Binder mutations against the copper chaperone PCu(A)C

The target is the copper chaperone PCu(A)C from Rhodoblastus.

Target sequence: MKLPPLFAATALLLAVAGPAAAQTGAVRVDHPWSRATPAGATAGAAYMTIENVGNADDRLTGVSSDIAATTEIHEMKMADGVMKMRAVTDGLAVPAHGAVALKPGGYHVMLVGLKKPLKTGETVILTLDFAKAGKVEVSAPVMDMTSTGPKMERMKMH

Starting minibinder sequence: SKNDEEVEISIEEFRKRYPELLGRYEKRAELGLKDKKTQELLLEIVDKFSQILIKRFEEALKQ

Predicted structure:
Amino acid sequence: MKLPPLFAATALLLAVAGPAAAQTGAVRVDHPWSRATPAGATAGAAYMTIENVGNADDRLTGVSSDIAATTEIHEMKMADGVMKMRAVTDGLAVPAHGAVALKPGGYHVMLVGLKKPLKTGETVILTLDFAKAGKVEVSAPVMDMTSTGPKMERMKMH
Amino acid sequence: SKNDEEVEISIEEFRKRYPELLGRYEKRAELGLKDKKTQELLLEIVDKFSQILIKRFEEALKQ
């Protein structure tokens, strides 16, 4: 007694994402935070550490937040006995396997045209736009006006 | 947006606002101290600079 073979082999080809996946940077935002603002304030700042755990260089090209009319990347720099603050118009480099800190006295996110003052205990939602990683959403807790940041950030400032 | 304003404050103007804070740091720095207390004073000074310049940026936008 012979049974005919009943099954045709079904080749299922799974399309795997092509070489373009090797160009995607993997960035992580650590310890995002902001500082409370006085009543009537229309500008604020946010800080964080950005890590690039990927194999390709990346760049922070923009930031947005629903709490502000615009957001910018700014730099503070001491030179010749003067502390200056200016916009970083060409974005902030984040090298492969590297990190960049946004901290008081250095780089920061400037929140311009705040819809309301930032109050301690609130959270600011930031969308960071990276040239390769794309958009990364973070939640920055609002700290007291006298705060220098989360405890781990201060322990790393040596 | 065209928020290309640059704002600044000199160390001497900062001293007028925070003479004791800056003085405590400078005394320790002149003694060559690089201990935790000296670093904490420096961090507080940097944070005061940040707060002043953010406020000045806000004021410049209102003009």
């Amino acid at each position: 007694m012979k049974l005919p073979p009943l099954f045709a082999a079904t080749a299922l080809l799974l399309a795997v994402a092509g070489p373009a996946a090797a160009q995607t940077g993997a960035v992580r935002v650590d310890h995002p935070w902001s500082r409370a603002t006085p009543a009537g304030a229309t500008a604020g700042a946010a800080y964080m550490t950005i890590e690039n755990v990927g194999n390709a260089d990346d760049r922070l090209t923009g930031v947005s937040s629903d709490i502000a009319a615009t957001t910018e990347i700014h730099e503070m720099k001491m030179a010749d006995g003067v502390m200056k603050m200016r916009a970083v118009t060409d974005g902030l480099a984040v090298p492969a396997h590297g990190a960049v800190a946004l901290k008081p006295g250095g780089y920061h996110v400037m929140l311009v045209g705040l819809k309301k003052p930032l109050k301690t205990g609130e959270t600011v939602i930031l969308t960071l736009d990276f040239a390769k990683a794309g958009k990364v959403e973070v939640s920055a807790p609002v700290m007291d006006m006298t705060s220098t940041g989360p405890k781990m950030e201060r322990m790393k400032m040596h | 947006s065209k928020n290309d304003e640059e704002v600044e404050i000199s160390i001497e103007e900062f001293r007028k606002r925070y003479p004791e804070l800056l003085g405590r740091y400078e005394k320790r720095a002149e003694l060559g101290l690089k201990d935790k207390k000296t670093q904490e004073l420096l961090l507080e000074i940097v944070d005061k600079f940040s707060q002043i310049l953010i406020k000045r940026f806000e004021e410049a936008l209102k003009q």

All structures and effects on binding are predicted rather than measured, and they may be mistaken.

1. The binder mutations p.Ile11Thr/p.Leu53Trp rank lower than the starting design, which remains the parent, the best design so far. In binder helix 3, Leu53 lies against target Met76, Met83 and Met85; tryptophan keeps only Met85 of these and reaches His74 and Val112. In helix 1, Thr11 retains a backbone hydrogen bond to target Gly81 but loses Met78. The binder shifts, perhaps to accommodate the large ring, though either mutation could be responsible.

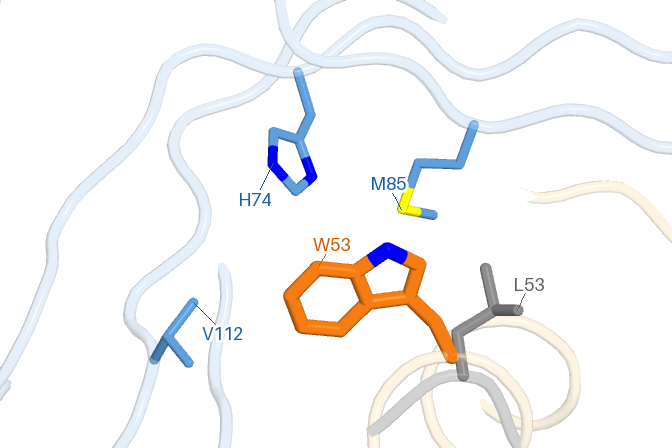
Binder p.Leu53Trp near target His74, Met85 and Val112, with the old binder laid onto the new pose (old side chain gray, new orange, target blue). The close-ups each come from a single predicted structure, whose polar contacts are dashed; some don't hold up in repeat predictions, and the text doesn't count them.

2. Predicted affinity increases with p.Lys2His/p.Phe57Tyr, and this becomes the parent. Binder loop position 2 makes no lasting contact before or after. In helix 3, Tyr57 preserves the ring's contacts with target His74, Met85 and Met110 and adds a hydrogen bond to Glu72. A hydroxyl meeting a carboxylate at the edge of a hydrophobic patch is the likely benefit, although the mutations are not tested separately.

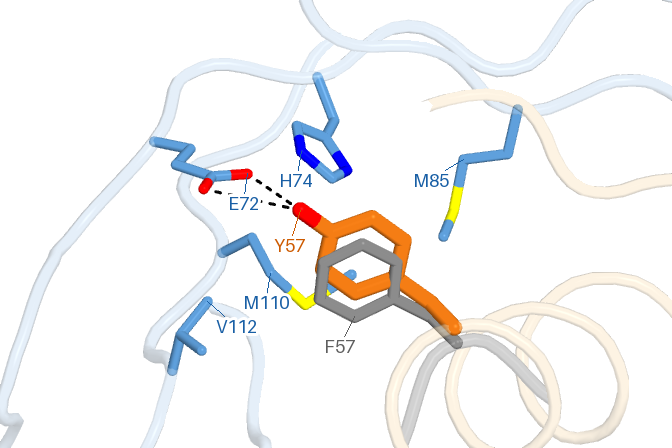
Binder p.Phe57Tyr among target Glu72, His74, Met85 and Met110.

3. With p.Ile11Trp/p.Leu61Met, computed binding goes down sharply, and the parent stays. Binder Trp11 touches target Met78 and Gly81 and keeps the backbone hydrogen bond, just as isoleucine does. Position 61, in helix 3, engages the target in neither form. Tryptophan may be too bulky here, but the contacts do not explain so large a loss.

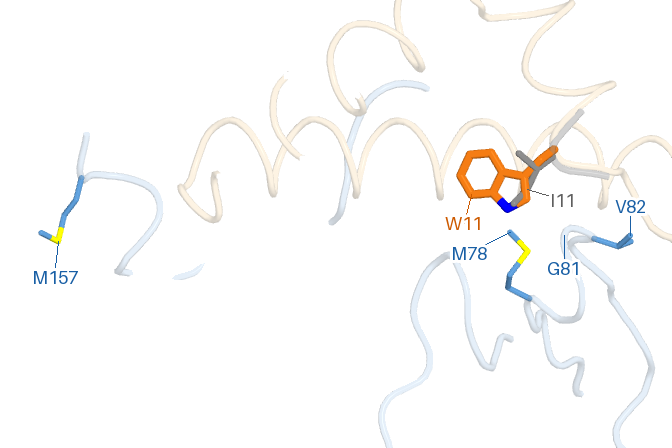
Binder p.Ile11Trp beside target Met78, Gly81 and Val82.

4. The pair p.Val7Thr/p.Ile11Val ranks about level with the parent and is not kept. In the binder's strand, the more polar Thr7 stops packing against target Met85 but holds the backbone hydrogen bond to it. Binder Val11 preserves the contacts with target Met78 and Gly81, suggesting that a smaller branched hydrophobic residue can do this job.

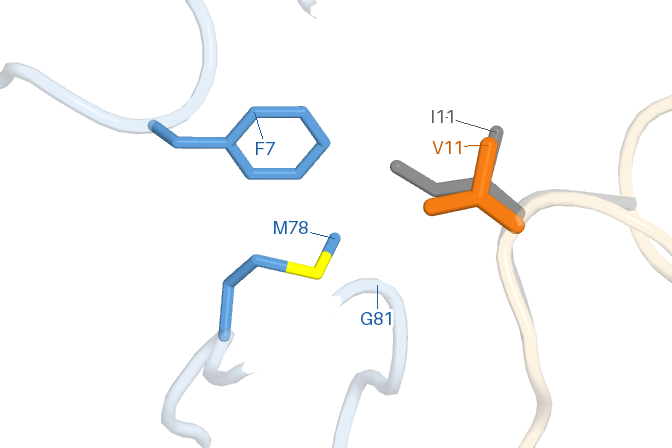
Binder p.Ile11Val near target Met78 and Gly81, with the old binder laid onto the new pose.

5. The single mutation p.Val46Leu is computed to be favorable and is carried forward. From binder helix 3, valine touches target Pro104, while leucine also reaches Gly105 in the same loop. The extra carbon probably lets it cover more of this surface, where glycine leaves the backbone accessible.

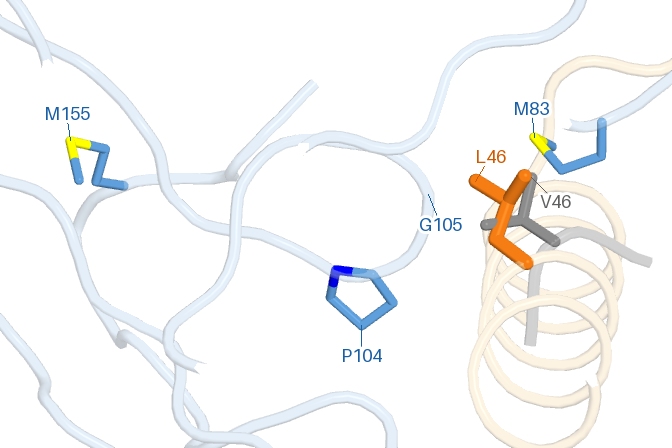
Binder p.Val46Leu with target Met83, Pro104 and Gly105.

6. The variant p.Ile9Gly/p.Leu46Trp ranks far lower and is dropped. In the parent, strand residue Ile9 pairs its backbone with target Met83, and binder Leu46 rests on target Pro104 and Gly105. The variant cannot be placed reliably, so its contacts are unknown. Flexible glycine may loosen the strand, and tryptophan may crowd the target loop.

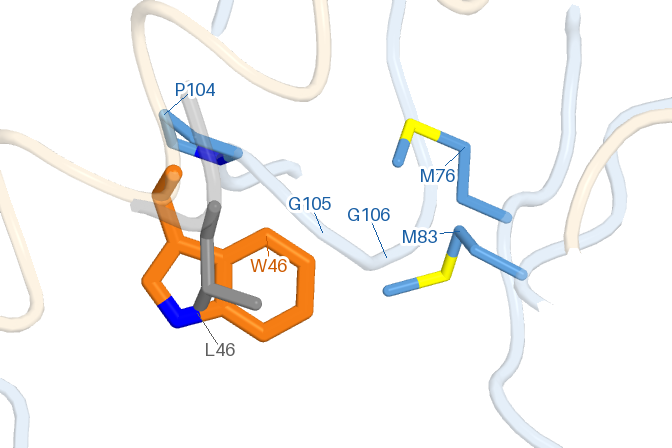
Binder p.Leu46Trp near target Met76, Pro104 and Gly105, with the variant laid onto the parent's pose.

7. The modelled interaction gets weaker with p.Leu46Tyr/p.Phe49Gly, so neither is kept. In binder helix 3, Phe49 covers target Met78 and Met83, whereas glycine only grazes Met76 and Met83. Binder Tyr46 trades target Pro104 for Met78, and the pose moves, bringing binder Ile9, Ile11 and Phe14 against target Met83. These new contacts may be a poor substitute for the missing ring, and glycine also tends to destabilize helices.

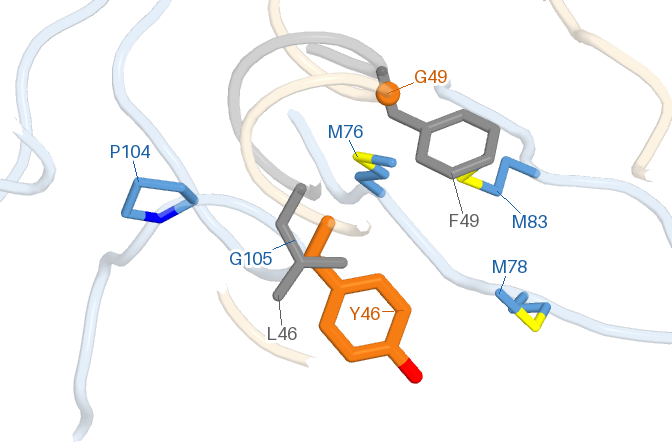
Binder p.Leu46Tyr/p.Phe49Gly with target Met76, Met78, Met83, Pro104 and Gly105.

8. Predicted affinity decreases steeply for p.Asp47Ala/p.Leu53Tyr, and the parent stands. Both sit in binder helix 3. Alanine removes the salt bridge to target Arg35, while tyrosine leaves target Met83, Lys84 and Met85 to hydrogen-bond with His74. The binder shifts, and its Ile11 and Phe49 lose target Met78. As in round 1, an aromatic residue at 53 accompanies a displaced pose, but the lost charge pair may matter as much.

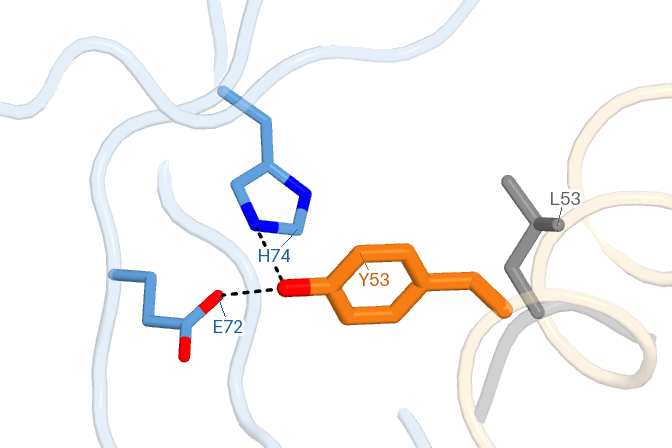
Binder p.Leu53Tyr near target Glu72 and His74, with the old binder laid onto the new pose.

9. Computed binding is essentially unchanged by p.Phe49Tyr, which is not adopted. The new ring meets target Met78 and Met83 as the old one does, though binder Ile11 loses Met78. Unlike the hydroxyl at binder position 57, this one finds no hydrogen-bond partner on the target, which may be why it adds nothing.

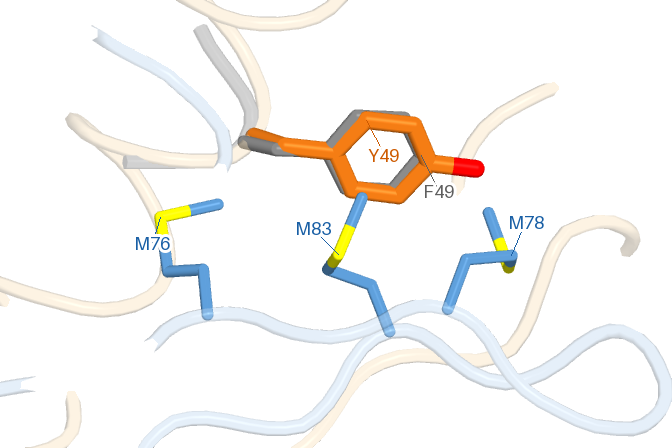
Binder p.Phe49Tyr beside target Met76, Met78 and Met83.

10. With p.Ile54Tyr/p.Tyr57Asn, predicted affinity stays about the same, and the parent is retained. Binder Asn57 keeps target Met85 and Met110 but loses Glu72 and His74. One helical turn away, Tyr54 adds target Gly44, Ala45 and His108 to isoleucine's contacts with Ala43, Met85 and Met110, and the pose shifts. A gain at one position may offset a loss at the other.

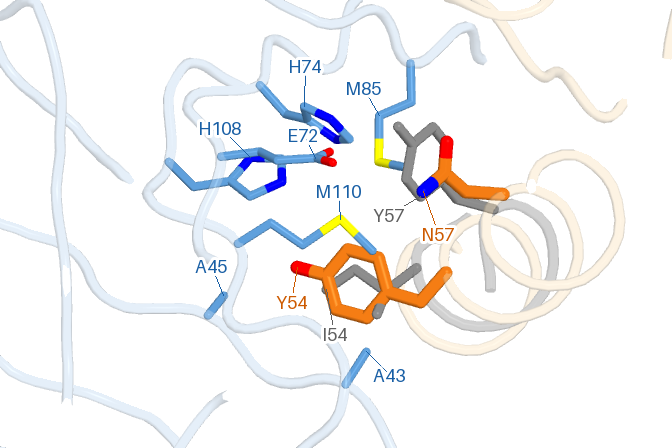
Binder p.Ile54Tyr/p.Tyr57Asn with target Ala43, Glu72, His74, His108 and Met110.

11. The combination p.Glu6Trp/p.Tyr57Asn is computed to be strongly unfavorable and is discarded. No dependable bound structure emerges. In the parent, loop residue Glu6 lies against target Lys84 and Arg86, whose positive charges suit an acid. Tryptophan removes that match, while Asn57 gives up the ring and hydroxyl, now without Tyr54 alongside. The two losses plausibly add up.

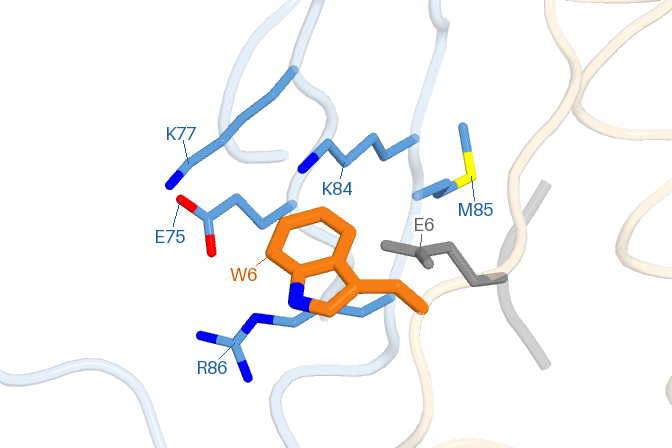
Binder p.Glu6Trp near target Lys84, Met85 and Arg86.

12. For p.Leu43Gln/p.Glu58His, computed binding goes down, leaving the parent in place. Both lie in binder helix 3. Gln43 loses leucine's contact with target Thr148, while His58 touches and hydrogen-bonds to target Thr42 as glutamate does. The change in charge or shape at 58 may matter, but the contacts offer no clear explanation.

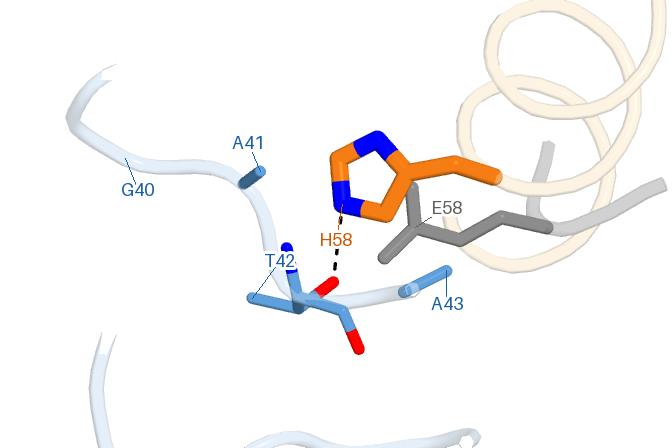
Binder p.Glu58His beside target Ala41, Thr42 and Ala43.

13. The modelled interaction gets much weaker with p.Val7Ala/p.Ile9Thr, and both are rejected. Binder Val7 and Ile9 form backbone hydrogen bonds with target Met85 and Met83, joining the proteins strand to strand. The variant has no trustworthy placement. Smaller, less hydrophobic side chains may fail to hold the strand in position, even though its backbone groups are unchanged.

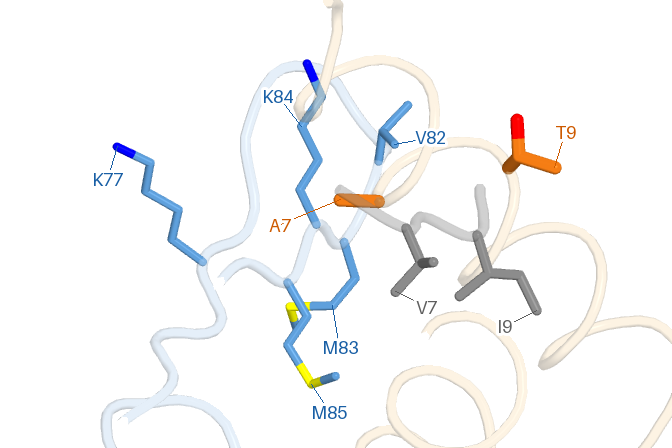
Binder p.Val7Ala/p.Ile9Thr near target Met83, Lys84 and Met85, with the variant laid onto the parent's pose.

14. The pair p.Glu6Val/p.Tyr57Leu ranks lower and is set aside. Binder Val6 still touches target Lys84 but loses Arg86 and carries no complementary charge. Binder Leu57 retains target Met85 and Met110 while losing His74 and the hydrogen bond to Glu72. Either loss could contribute, and a new contact between binder His2 and target Thr89 does not appear to compensate.

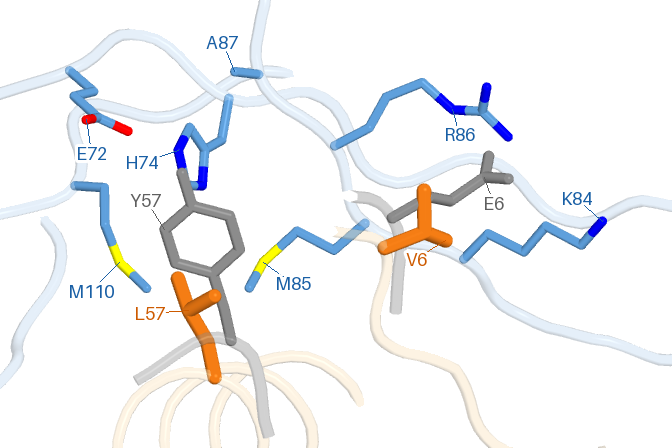
Binder p.Glu6Val/p.Tyr57Leu with target Glu72, His74, Lys84, Met85 and Arg86.

15. Predicted affinity decreases with p.Glu40Tyr/p.Phe49Val, so the parent continues. Binder position 40, in helix 3, only brushes target Thr148 in either form. Val49 touches target Met76 and Met83 but no longer Met78. Valine's short reach and modest helix propensity make it the likelier cause, though it is not isolated.

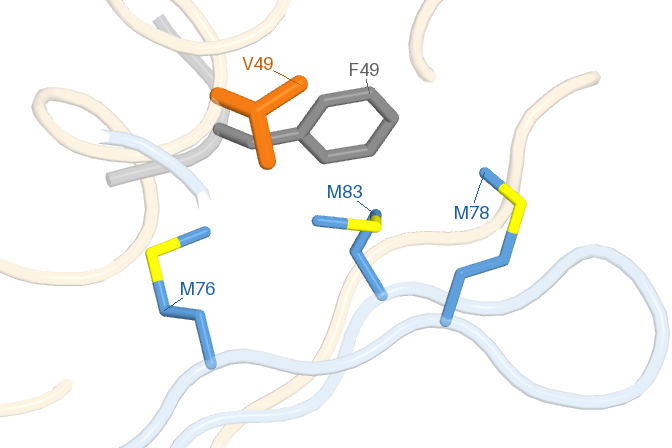
Binder p.Phe49Val beside target Met76, Met78 and Met83.

16. On its own, p.Tyr57Leu is computed to be unfavorable and is not kept. Leucine again holds target Met85 and Met110 while giving up Glu72 and His74. This mutation could therefore account for the decline in round 14. Touching the methionines seems to be only part of tyrosine's role, with the ring and hydroxyl supplying the rest.

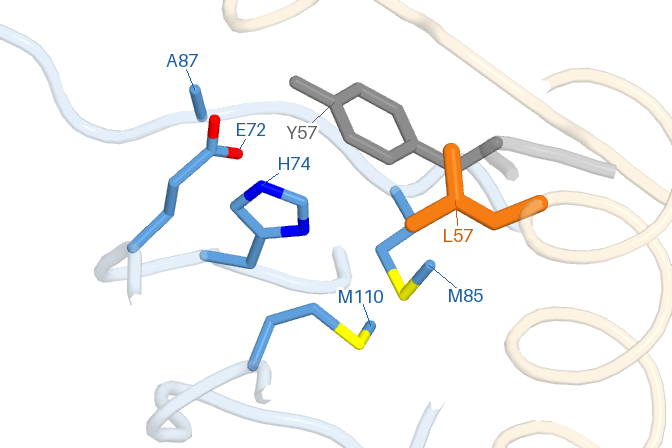
Binder p.Tyr57Leu among target Glu72, His74, Met85 and Met110.

17. The modelled interaction holds roughly steady with p.Glu6Asp/p.Ser50Gln, and the parent is unchanged. The shorter binder Asp6 keeps its charge and target Arg86 but loses Lys84. In helix 3, Gln50 stays against target Met76 and adds hydrogen bonds to Tyr47 and His108. These may merely replace bonds to water, or the two mutations may cancel.

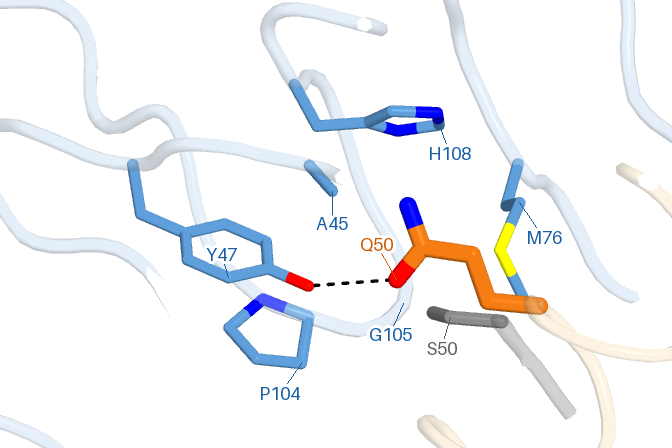
Binder p.Ser50Gln with target Tyr47, Met76 and His108.

18. With p.Asn3Lys/p.Glu5Ile, computed binding goes up, giving a new parent. Both are in the binder's N-terminal loop. Lys3 loses asparagine's contact with target Thr89, and Ile5, like glutamate, only skims target Met85, Arg86 and Ala87. The contacts do not account for the gain; a change in the loop's charge or conformation is one possibility.

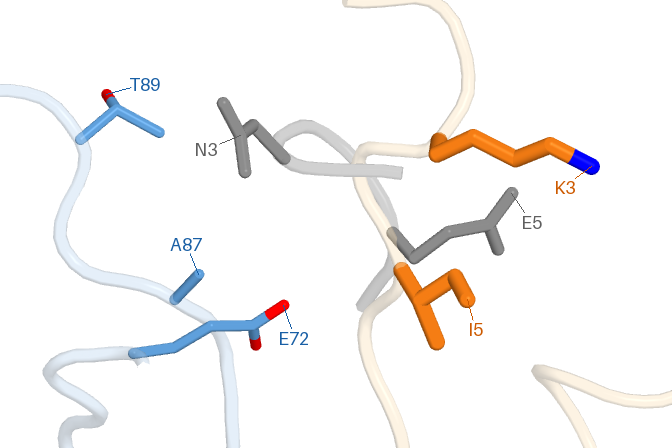
Binder p.Asn3Lys/p.Glu5Ile near target Glu72, Ala87 and Thr89.

19. The variant p.Leu43Glu/p.Phe49Met ranks higher and is adopted. Binder Glu43 gives up leucine's contact with target Met152, while Met49 keeps target Met78 and Met83. Elsewhere, binder Ser50 gains target Pro104, binder Glu58 gains target Ala41, and binder Leu53 loses target Lys84. Flexible methionine may let the helix settle more closely, but neither mutation can be credited alone.

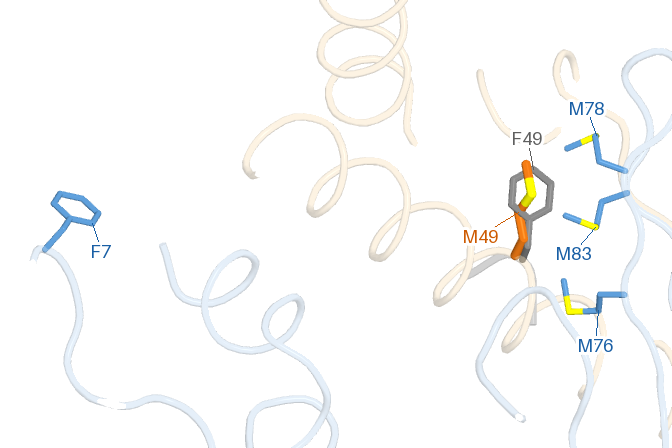
Binder p.Phe49Met beside target Met76, Met78 and Met83.

The best design overall is the product of round 19, carrying p.Lys2His/p.Asn3Lys/p.Glu5Ile/p.Leu43Glu/p.Val46Leu/p.Phe49Met/p.Phe57Tyr. It ranks far higher than the start, and its interface is predicted with confidence.

Final sequence: SHKDIEVEISIEEFRKRYPELLGRYEKRAELGLKDKKTQELLEEILDKMSQILIKRYEEALKQ

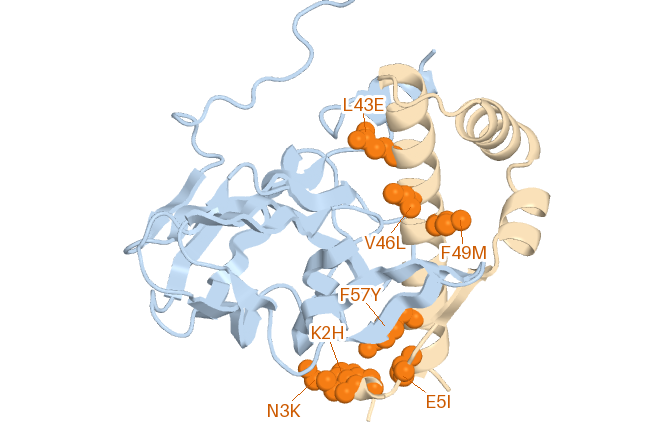
The final complex, with the target pale blue, the binder pale orange and side chains that differ from the start as orange spheres.

The predictions favor a binder that pairs a short strand with target Met83 to Met85 and lays a helix across the neighboring methionines. Branched hydrophobic residues suit binder positions 7, 9 and 11, although threonine at 7 is tolerated. Along the helix, the favored residues are leucine at 46 and 53, a long or aromatic side chain at 49 that reaches target Met78, and a hydrophobic residue at 54. Tyrosine at 57 combines nonpolar packing with a hydrogen bond to target Glu72, which binder His2 also reaches in the final model.

Around this core, the predictions favor keeping acids at binder position 6 for target Lys84 and Arg86, at 47 for target Arg35, and at 58 for hydrogen bonds around target Thr42. They argue against leucine at 57 and, less certainly because these mutations come in pairs, against tryptophan at 6 or 11, large aromatics at 46 or 53, and small residues at 9 or 49.